Engineer: The target is YehS, an uncharacterized Escherichia coli protein: MLSNDILRSVRYILKANNNDLVRILALGNVEATAEQIAVWLRKEDEEGFQRCPDIVLSSFLNGLIYEKRGKDESAPALEPERRINNNIVLKKLRIAFSLKTDDILAILTEQQFRVSMPEITAMMRAPDHKNFRECGDQFLRYFLRGLAARQHVKKG

The starting design is a 67-residue minibinder: SAAAEADRHEGELTQLLFGIQADYHKGRLEAPDSGLSPAERRRVARQHRAAVAFMQRKHDEGVGRHQ

Predicted starting complex, target first:
């Protein structure tokens, strides 16, 4: 998935405005204006679309971890990946939203996406693990949609 | 107990976070930036190896709750 698509999905999950996104990104040590954020929130077919750099999305997700879980000033700063993939996105969102693997399975089941616990566990492994499984685009799309539904449950 | 379960969960998230960071540094070792002098390559590699060792220790410590 494009980093733009993921950023838009996370904005929707958080019910965040552009200034909220600027604040979270700053926690991840990237300064951007609300105008730049608005450009990165555009869909690929919109005028003035610019690709969100992977390092910006990675830094944003690190900032989200800090906002949700606090920052331990005695620990090394979280390094932003230069290239991001769906597994990294899934792992960082699991950490930010304090999800168990059981919660991930439930989210996908609620979205009518068939997956097994062994597949989810394999997606959490290090990339050099023999049983590592890539997180597919459809898995991540349904996960983001299901996470939004859960986060919005008060409405409904 | 609910407290013990919460501690285990936090330990698992902490392990996952340090694992992601170890993987970052391992990746930098395996695909070093181009254009570095030999001395710069050695210095940068030492920094990433030290970071891997630190992150791996923190992962293994797992705040005492996860294997």
């Amino acid at each position: 998935m494009l980093s733009n698509d993921i950023l838009r999905s996370v904005r929707y999950i958080l019910k965040a405005n552009n200034n909220d996104l600027v604040r979270i990104l700053a926690l991840g040590n990237v300064e951007a204006t609300a105008e730049q954020i608005a450009v990165w929130l555009r869909k690929e077919d919109e005028e003035g679309f610019q690709r969100c750099p992977d390092i910006v999305l990675s830094s944003f997700l690190n900032g989200l971890i800090y906002e949700k879980r606090g920052k331990d000033e005695s620990a090394p700063a979280l390094e932003p990946e230069r290239r991001i993939n769906n597994n990294i996105v899934l792992k960082k969102l699991r950490i930010a939203f304090s999800l168990k693997t059981d919660d991930i399975l439930a989210i996908l089941t609620e979205q009518q996406f068939r997956v097994s616990m062994p597949e989810i566990t394999a997606m959490m492994r290090a990339p050099d693990h023999k049983n590592f499984r890539e997180c597919g685009d459809q898995f991540l799309r349904y996960f983001l949609r299901g996470l939004a539904a859960r986060q919005h449950v008060k409405k409904g | 107990s609910a407290a013990a379960e919460a501690d285990r969960h936090e330990g698992e998230l902490t392990q996952l976070l340090f694992g992601i960071q170890a993987d970052y540094h391992k990746g930098r070792l395996e695909a070093p930036d181009s254009g570095l002098s030999p001395a710069e390559r050695r210095r940068v590699a030492r920094q990433h190896r030290a970071a891997v060792a630190f992150m791996q220790r923190k992962h293994d410590e797992g705040v005492g709750r996860h294997q």

How does it sit?

Analyst: Every structure and binding outcome here is computed, not measured. The binder's first helix lays Leu13, Leu16, Leu17 and Ile20 against a target patch that includes Lys91, Arg94 and Ile95. Its His9 and Gln21 hydrogen-bond to target Ser98 and Glu79, respectively. On the second helix, Phe54 and Met55 rest against Pro76 in a target loop. All the target residues I name are numbered 65 or above, and all the binder residues below that.

Engineer: Does F18W with F54Y cost us anything in binding?

Analyst: No, predicted binding holds. Trp18 reaches target Ala75 and Leu78, where Phe18 has no stable contact, and Tyr54 stays on Pro76. Met55 leaves that proline, perhaps offsetting the gain. The starting design remains the parent, the best so far.

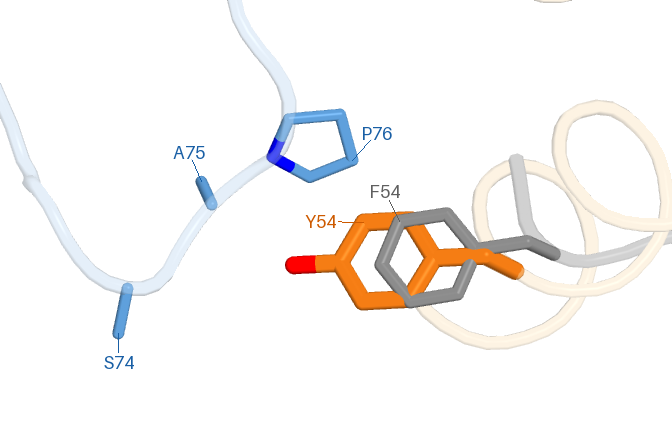
F54Y beside target Ser74, Ala75 and Pro76, with the old side chain gray, the new one orange and the target's residues blue. Only one of the repeated predictions is pictured each time, with dashes for its possible hydrogen bonds; the discussion ignores those that don't recur across predictions.

Engineer: How do S1G, H9D and I20M change affinity?

Analyst: They are predicted to lower it. Asp9 loses both of histidine's hydrogen bonds to target Ser98, a plausible cause, though not an isolated one. Met20 adds target Ile88, and position 1 stays out of contact.

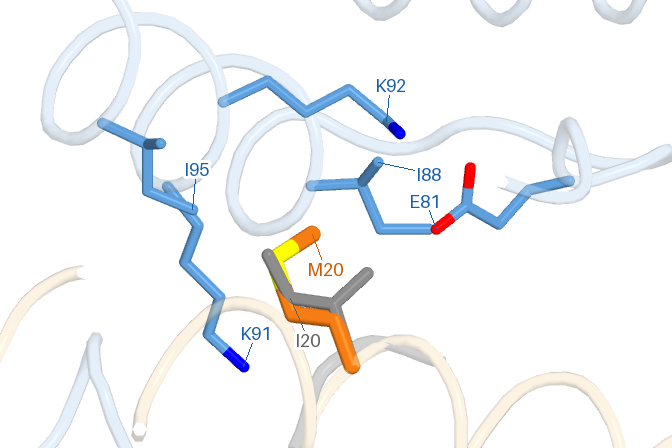
I20M among target Ile88, Lys91 and Lys92.

Engineer: Should the design with F18W and I20L bind worse than the parent?

Analyst: No, it is expected to bind about the same, so the parent stays. Trp18 picks up target Pro76 as Phe54 and Met55 let go of it. Leu20 trades target Lys92 for Ile88, so the packing seems merely redistributed.

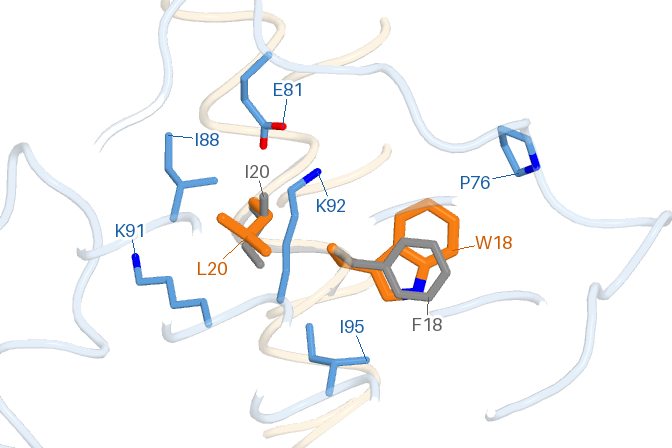
I20L and F18W with target Pro76, Ile88 and Lys91.

Engineer: Do R28G, D33Q and F54L cost us binding?

Analyst: Yes, the predicted loss is large. Gly28 removes a positive charge near target Arg82, but Gln33 gives up the salt bridge to that arginine, and Leu54 loses Pro76. Glycine may also loosen the helix.

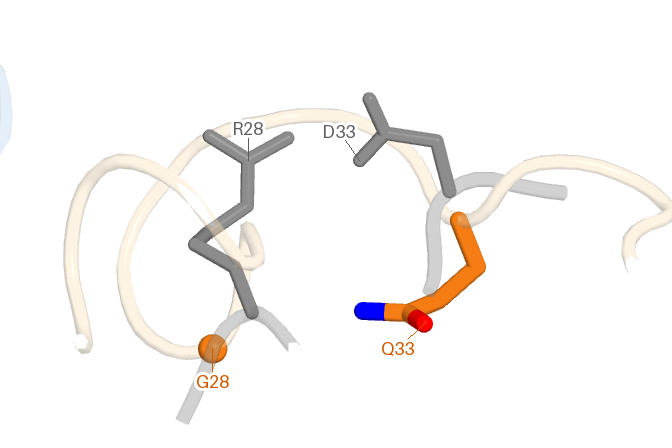
R28G and D33Q, with the old binder laid onto the new pose.

Engineer: What do G11F and G64A do to affinity?

Analyst: They raise predicted affinity, and this design becomes the parent. Neither position steadily touches the target before or after, so direct contacts don't explain it. Replacing flexible glycines may steady both helices. Elsewhere, Leu17 gains target Ile65, and Phe54 gains Ser74.

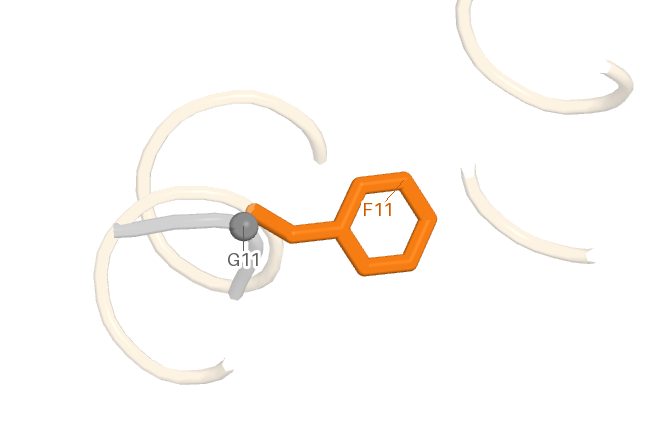
G11F, with no target residue close enough to draw.

Engineer: Should L16D with M55V bind worse than this parent?

Analyst: No, about the same in the predictions, and neither is carried forward. Leu16 lies against target Lys91, Arg94 and Ile95. Asp16 keeps Ile95 and forms a salt bridge to Arg94 while binder Glu12 loses its own. The new charge pair may compensate for reduced packing. Val55 loses only a faint touch on Pro76.

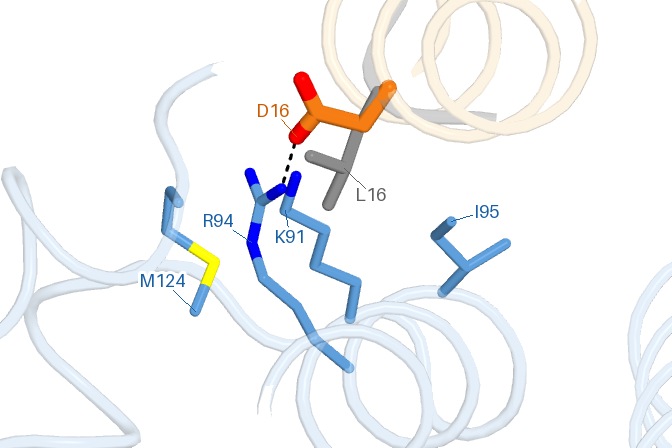
L16D beside target Lys91, Arg94 and Ile95.

Engineer: Is there a binding cost to L13M with Q21V?

Analyst: Yes, modelled binding falls. Met13 keeps target Arg69 and Arg94 but loses Ser98. Val21 still meets Leu78, yet its side chain cannot replace glutamine's hydrogen bond to the Glu79 backbone. Either loss could matter.

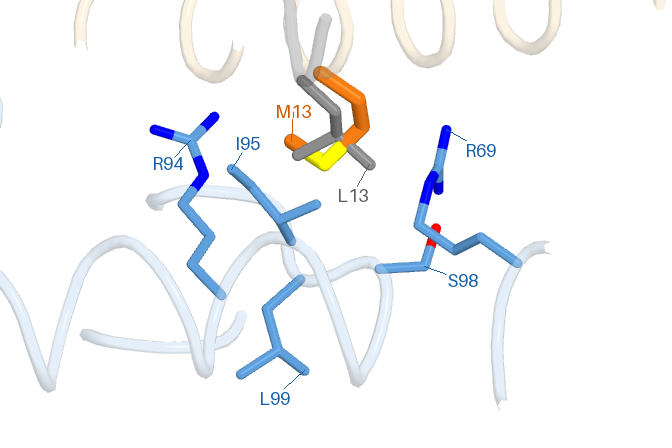
L13M among target Arg69, Arg94 and Ser98.

Engineer: How does R28E with F54L change affinity?

Analyst: It is expected to lower it. Glu28 removes the like-charge pairing with target Arg82 but forms no salt bridge. Leu54 only grazes the loop where Phe54 covers Ser74, Ala75 and Pro76, suggesting that a broad ring fits better. Gln21 also loses its hydrogen bond.

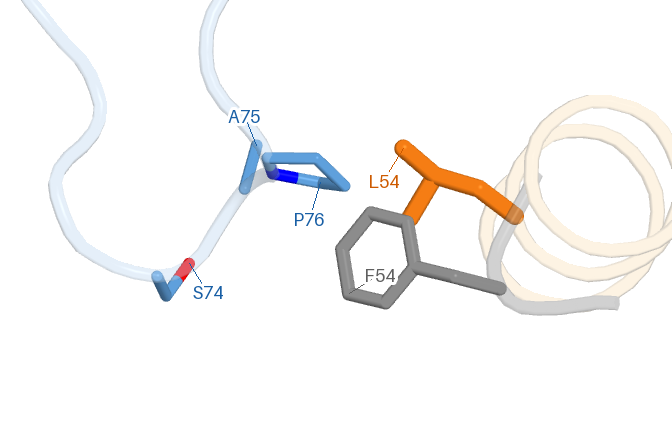
F54L beside target Ser74, Ala75 and Pro76.

Engineer: Should Q21I, D23V and F54W leave us with weaker binding than the parent?

Analyst: Yes, it is predicted to be weaker. Trp54 hydrogen-bonds to the target's Ser74 backbone, and Val23 settles on Pro127. However, Ile21 loses the bond to Glu79, and Asp33 loses its salt bridge to Arg82, which may outweigh those additions.

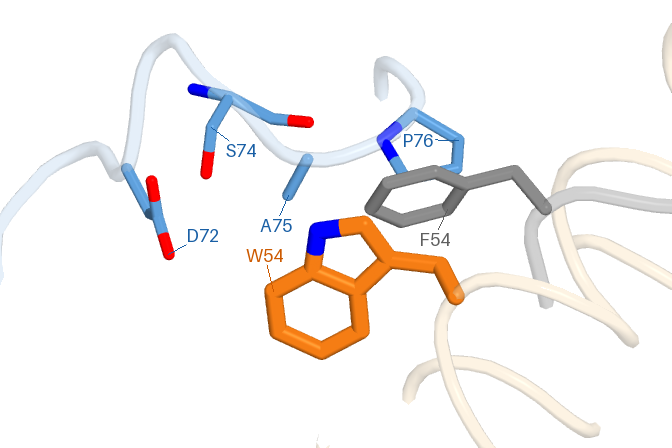
F54W with target Asp72, Ser74, Ala75 and Pro76.

Engineer: Does L17V with R28W cost us anything?

Analyst: Yes, computed binding drops sharply. Leu17 spans target Ile65, Leu78 and Ile95, whereas the shorter valine reaches only Ile95. Trp28 stays against Arg82. An underfilled hydrophobic patch is a likely reason, though the two mutations aren't separated.

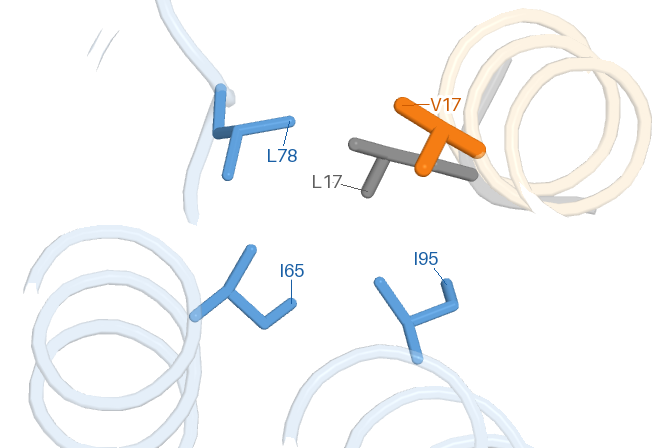
L17V among target Ile65, Leu78 and Ile95.

Engineer: How do H9N and F54Y affect affinity?

Analyst: They lower it in the predictions. Asn9 keeps target Lys100 but, like aspartate earlier, loses both hydrogen bonds to Ser98. Tyr54 keeps Ala75 and Pro76 without Ser74. Histidine's ring may offer a geometry that these smaller polar groups cannot match.

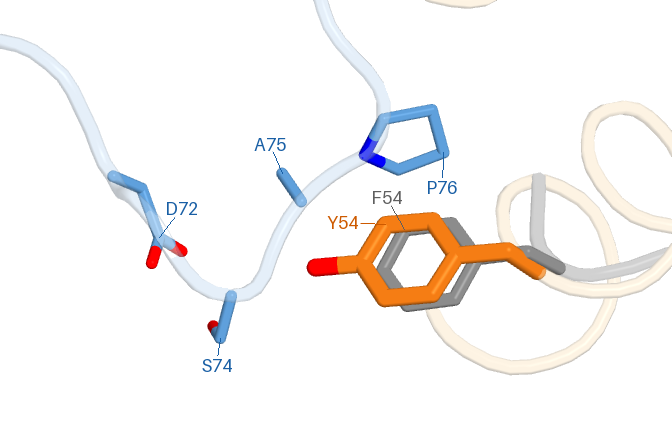
F54Y near target Ser74, Ala75 and Pro76.

Engineer: Should the design with L16Y and I20W bind worse than the parent?

Analyst: Yes, it is expected to bind far worse. Tyr16 leaves target Arg94 and hydrogen-bonds to the Met124 backbone, while Trp20 adds Ile88 and Ile95. Meanwhile His9 loses a bond to Ser98, Glu12 its salt bridge, and Leu17 its contact with Ile65. The two bulky rings may shift how the helix sits.

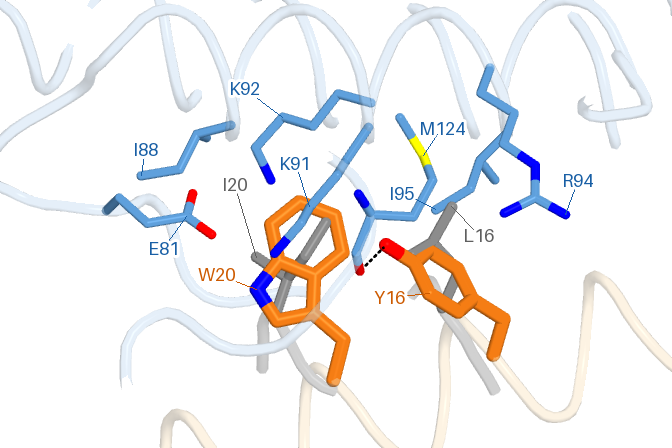
L16Y and I20W with target Ile88, Lys91, Ile95 and Met124.

Engineer: Do L13F, H25N and R28Y cost any binding?

Analyst: Yes, predicted binding weakens. Phe13 adds target Ile95 and Leu99, but neighboring His9 loses both bonds to Ser98, possibly through crowding. Asn25 gives up a marginal contact with Glu79, and Tyr28 only brushes Arg82.

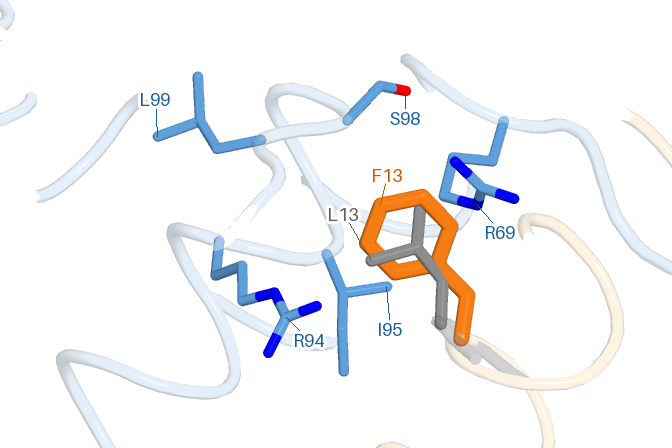
L13F among target Arg94, Ile95, Ser98 and Leu99.

Engineer: How does affinity respond to L17E, Q21M and F54V?

Analyst: It is computed to fall. Glu17 loses target Ile65 and puts a charge against hydrophobic Leu78 and Ile95. Met21 touches Glu79 without the hydrogen bond, and Val54 no longer reaches Ser74. Any of the three could contribute.

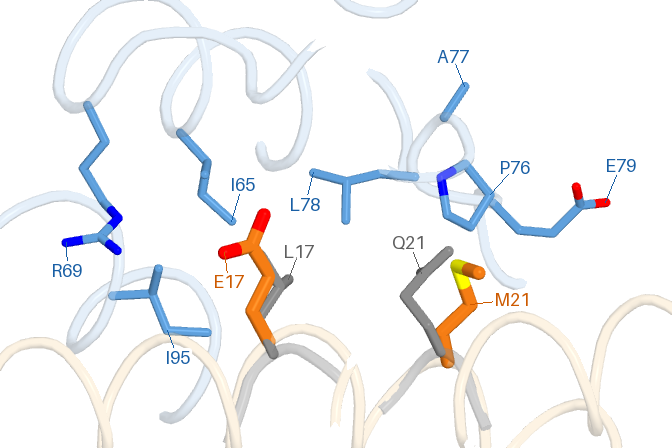
Q21M and L17E with target Ile65, Leu78, Glu79 and Ile95.

Engineer: Should F18W with F54Y bind worse than the parent, now that it carries Phe11 and Ala64?

Analyst: No, it is predicted to bind slightly better, and becomes the parent. Phe18 only skims target Ala75, while Trp18 covers Ala75, Pro76 and Leu78. Tyr54, with its added hydroxyl, hydrogen-bonds to Asp72. The same pair is neutral in the starting design, so its small benefit seems to depend on the glycine replacements.

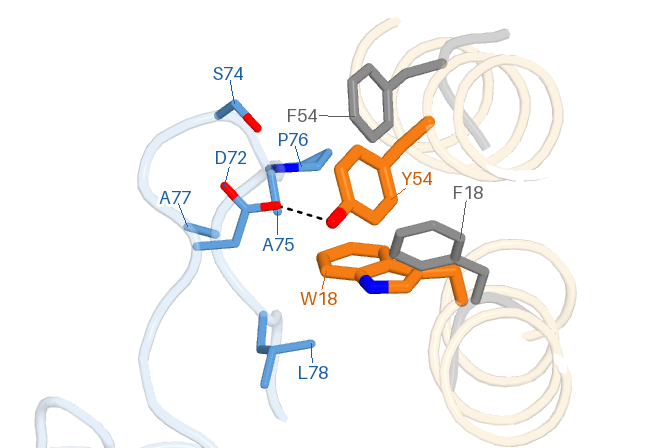
F54Y and F18W with target Asp72, Ala75, Pro76 and Leu78.

Engineer: Do H9F, L16P and L17M cost us binding?

Analyst: Yes, the predicted loss is severe. No reliable pose emerges, so there are no new contacts to interpret. In general, phenylalanine cannot make histidine's hydrogen bonds, and proline tends to break a helix, here at a leucine facing target Lys91, Arg94 and Ile95.

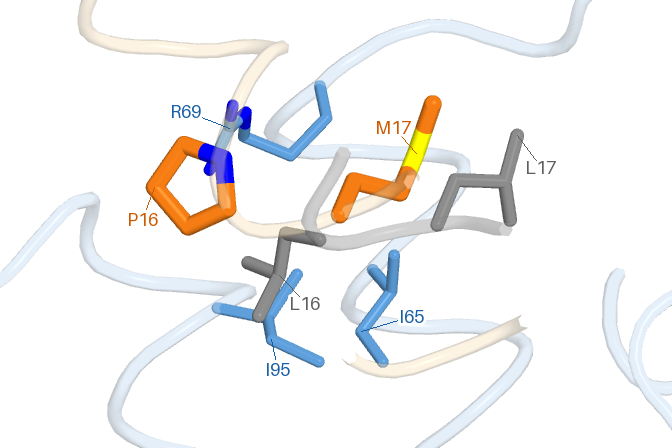
L17M and L16P near target Ile65, Arg69 and Ile95, with the old binder laid onto the new pose.

Engineer: How do W18Y, H25R and R28Y change affinity?

Analyst: They are expected to lower it. Tyr18 loses target Ala75, though all three new residues hydrogen-bond to the target's backbone, and Arg25 pairs with Glu81. Binder Tyr24 and Tyr54 lose their bonds to Arg82 and Asp72, so the new polar contacts may come at the expense of better ones.

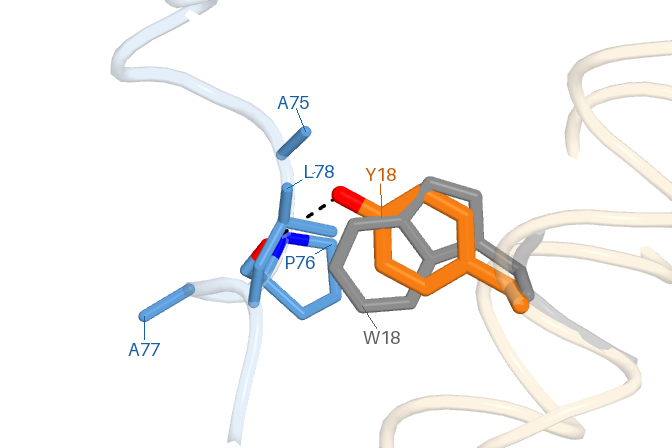
W18Y beside target Ala75, Pro76 and Leu78.

Engineer: Should the design with Q21Y, D23V and Y54S bind worse than the parent?

Analyst: Yes, far worse in the predictions. Tyr21 loses target Leu78 and the bond to Glu79. The small Ser54 loses Asp72 and hardly reaches Ala75 or Pro76. Val23 rests on Pro127, but Leu13 parts from Arg69, Arg94 and Ile95, suggesting that the disturbance spreads along the interface.

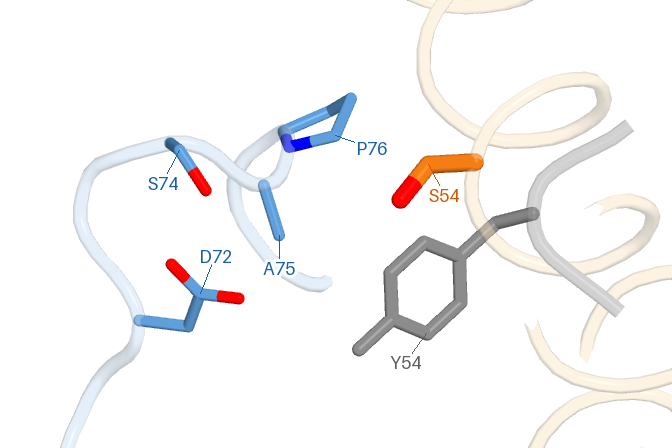
Y54S with target Asp72, Ala75 and Pro76.

Engineer: Do H25F, K26R and G62Y cost us anything?

Analyst: No, predicted binding improves slightly, and they are kept. Phe25 lies against target Glu79 as histidine does, and positions 26 and 62 have no lasting contact before or after. The contacts offer little explanation, though replacing another helical glycine may help.

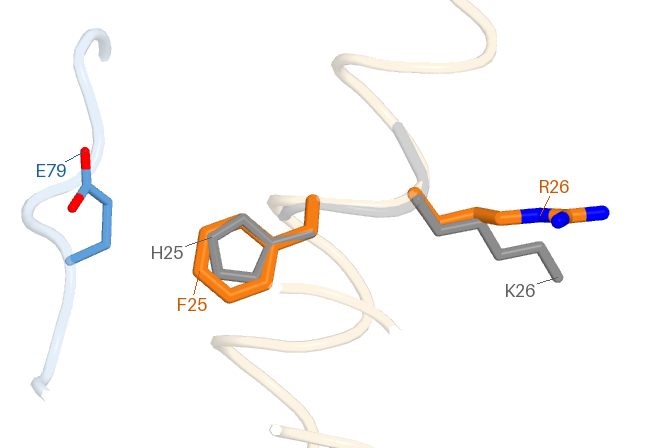
H25F and K26R with target Glu79.

Engineer: Which design is best overall?

Analyst: That last one, carrying G11F, F18W, H25F, K26R, F54Y, G62Y and G64A. It has a confidently modelled interface and is predicted to bind far better than the start: SAAAEADRHEFELTQLLWGIQADYFRGRLEAPDSGLSPAERRRVARQHRAAVAYMQRKHDEYVARHQ

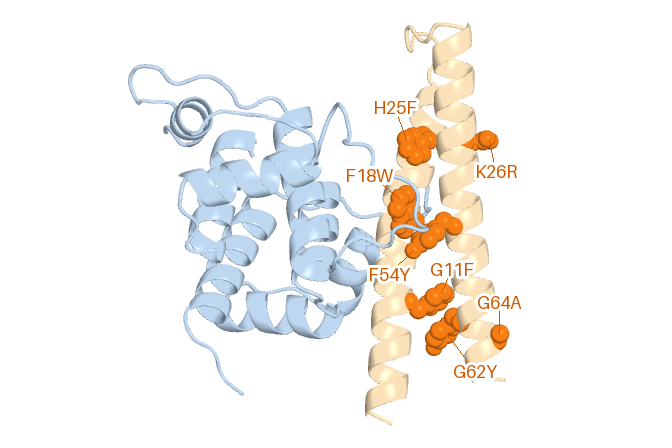
The final complex, with the target pale blue, the binder pale orange and side chains that differ from the start as orange spheres.

Engineer: What does this target want from a binder?

Analyst: The predictions favor a helix with medium-sized hydrophobic side chains at 13, 16, 17 and 20, notably a leucine at 17 spanning target Ile65, Leu78 and Ile95. There is some latitude, since designs with Asp16 or Leu20 hold level. Flanking that stripe, they favor His9 bonding to target Ser98 and Gln21 to the Glu79 backbone. Against the target loop from Asp72 to Leu78, they favor aromatic rings, with a slight edge for Trp18 and Tyr54 together once the helical glycines at 11 and 64 are replaced.

Because the mutations come in groups, each position's role is an inference. With that caution, the predictions argue against replacing His9 or Gln21, shortening or charging Leu17, and removing the ring at 54. They also disfavor proline within the first helix and bulky rings at 13, 16 and 20, where added contacts come with the loss of existing hydrogen bonds.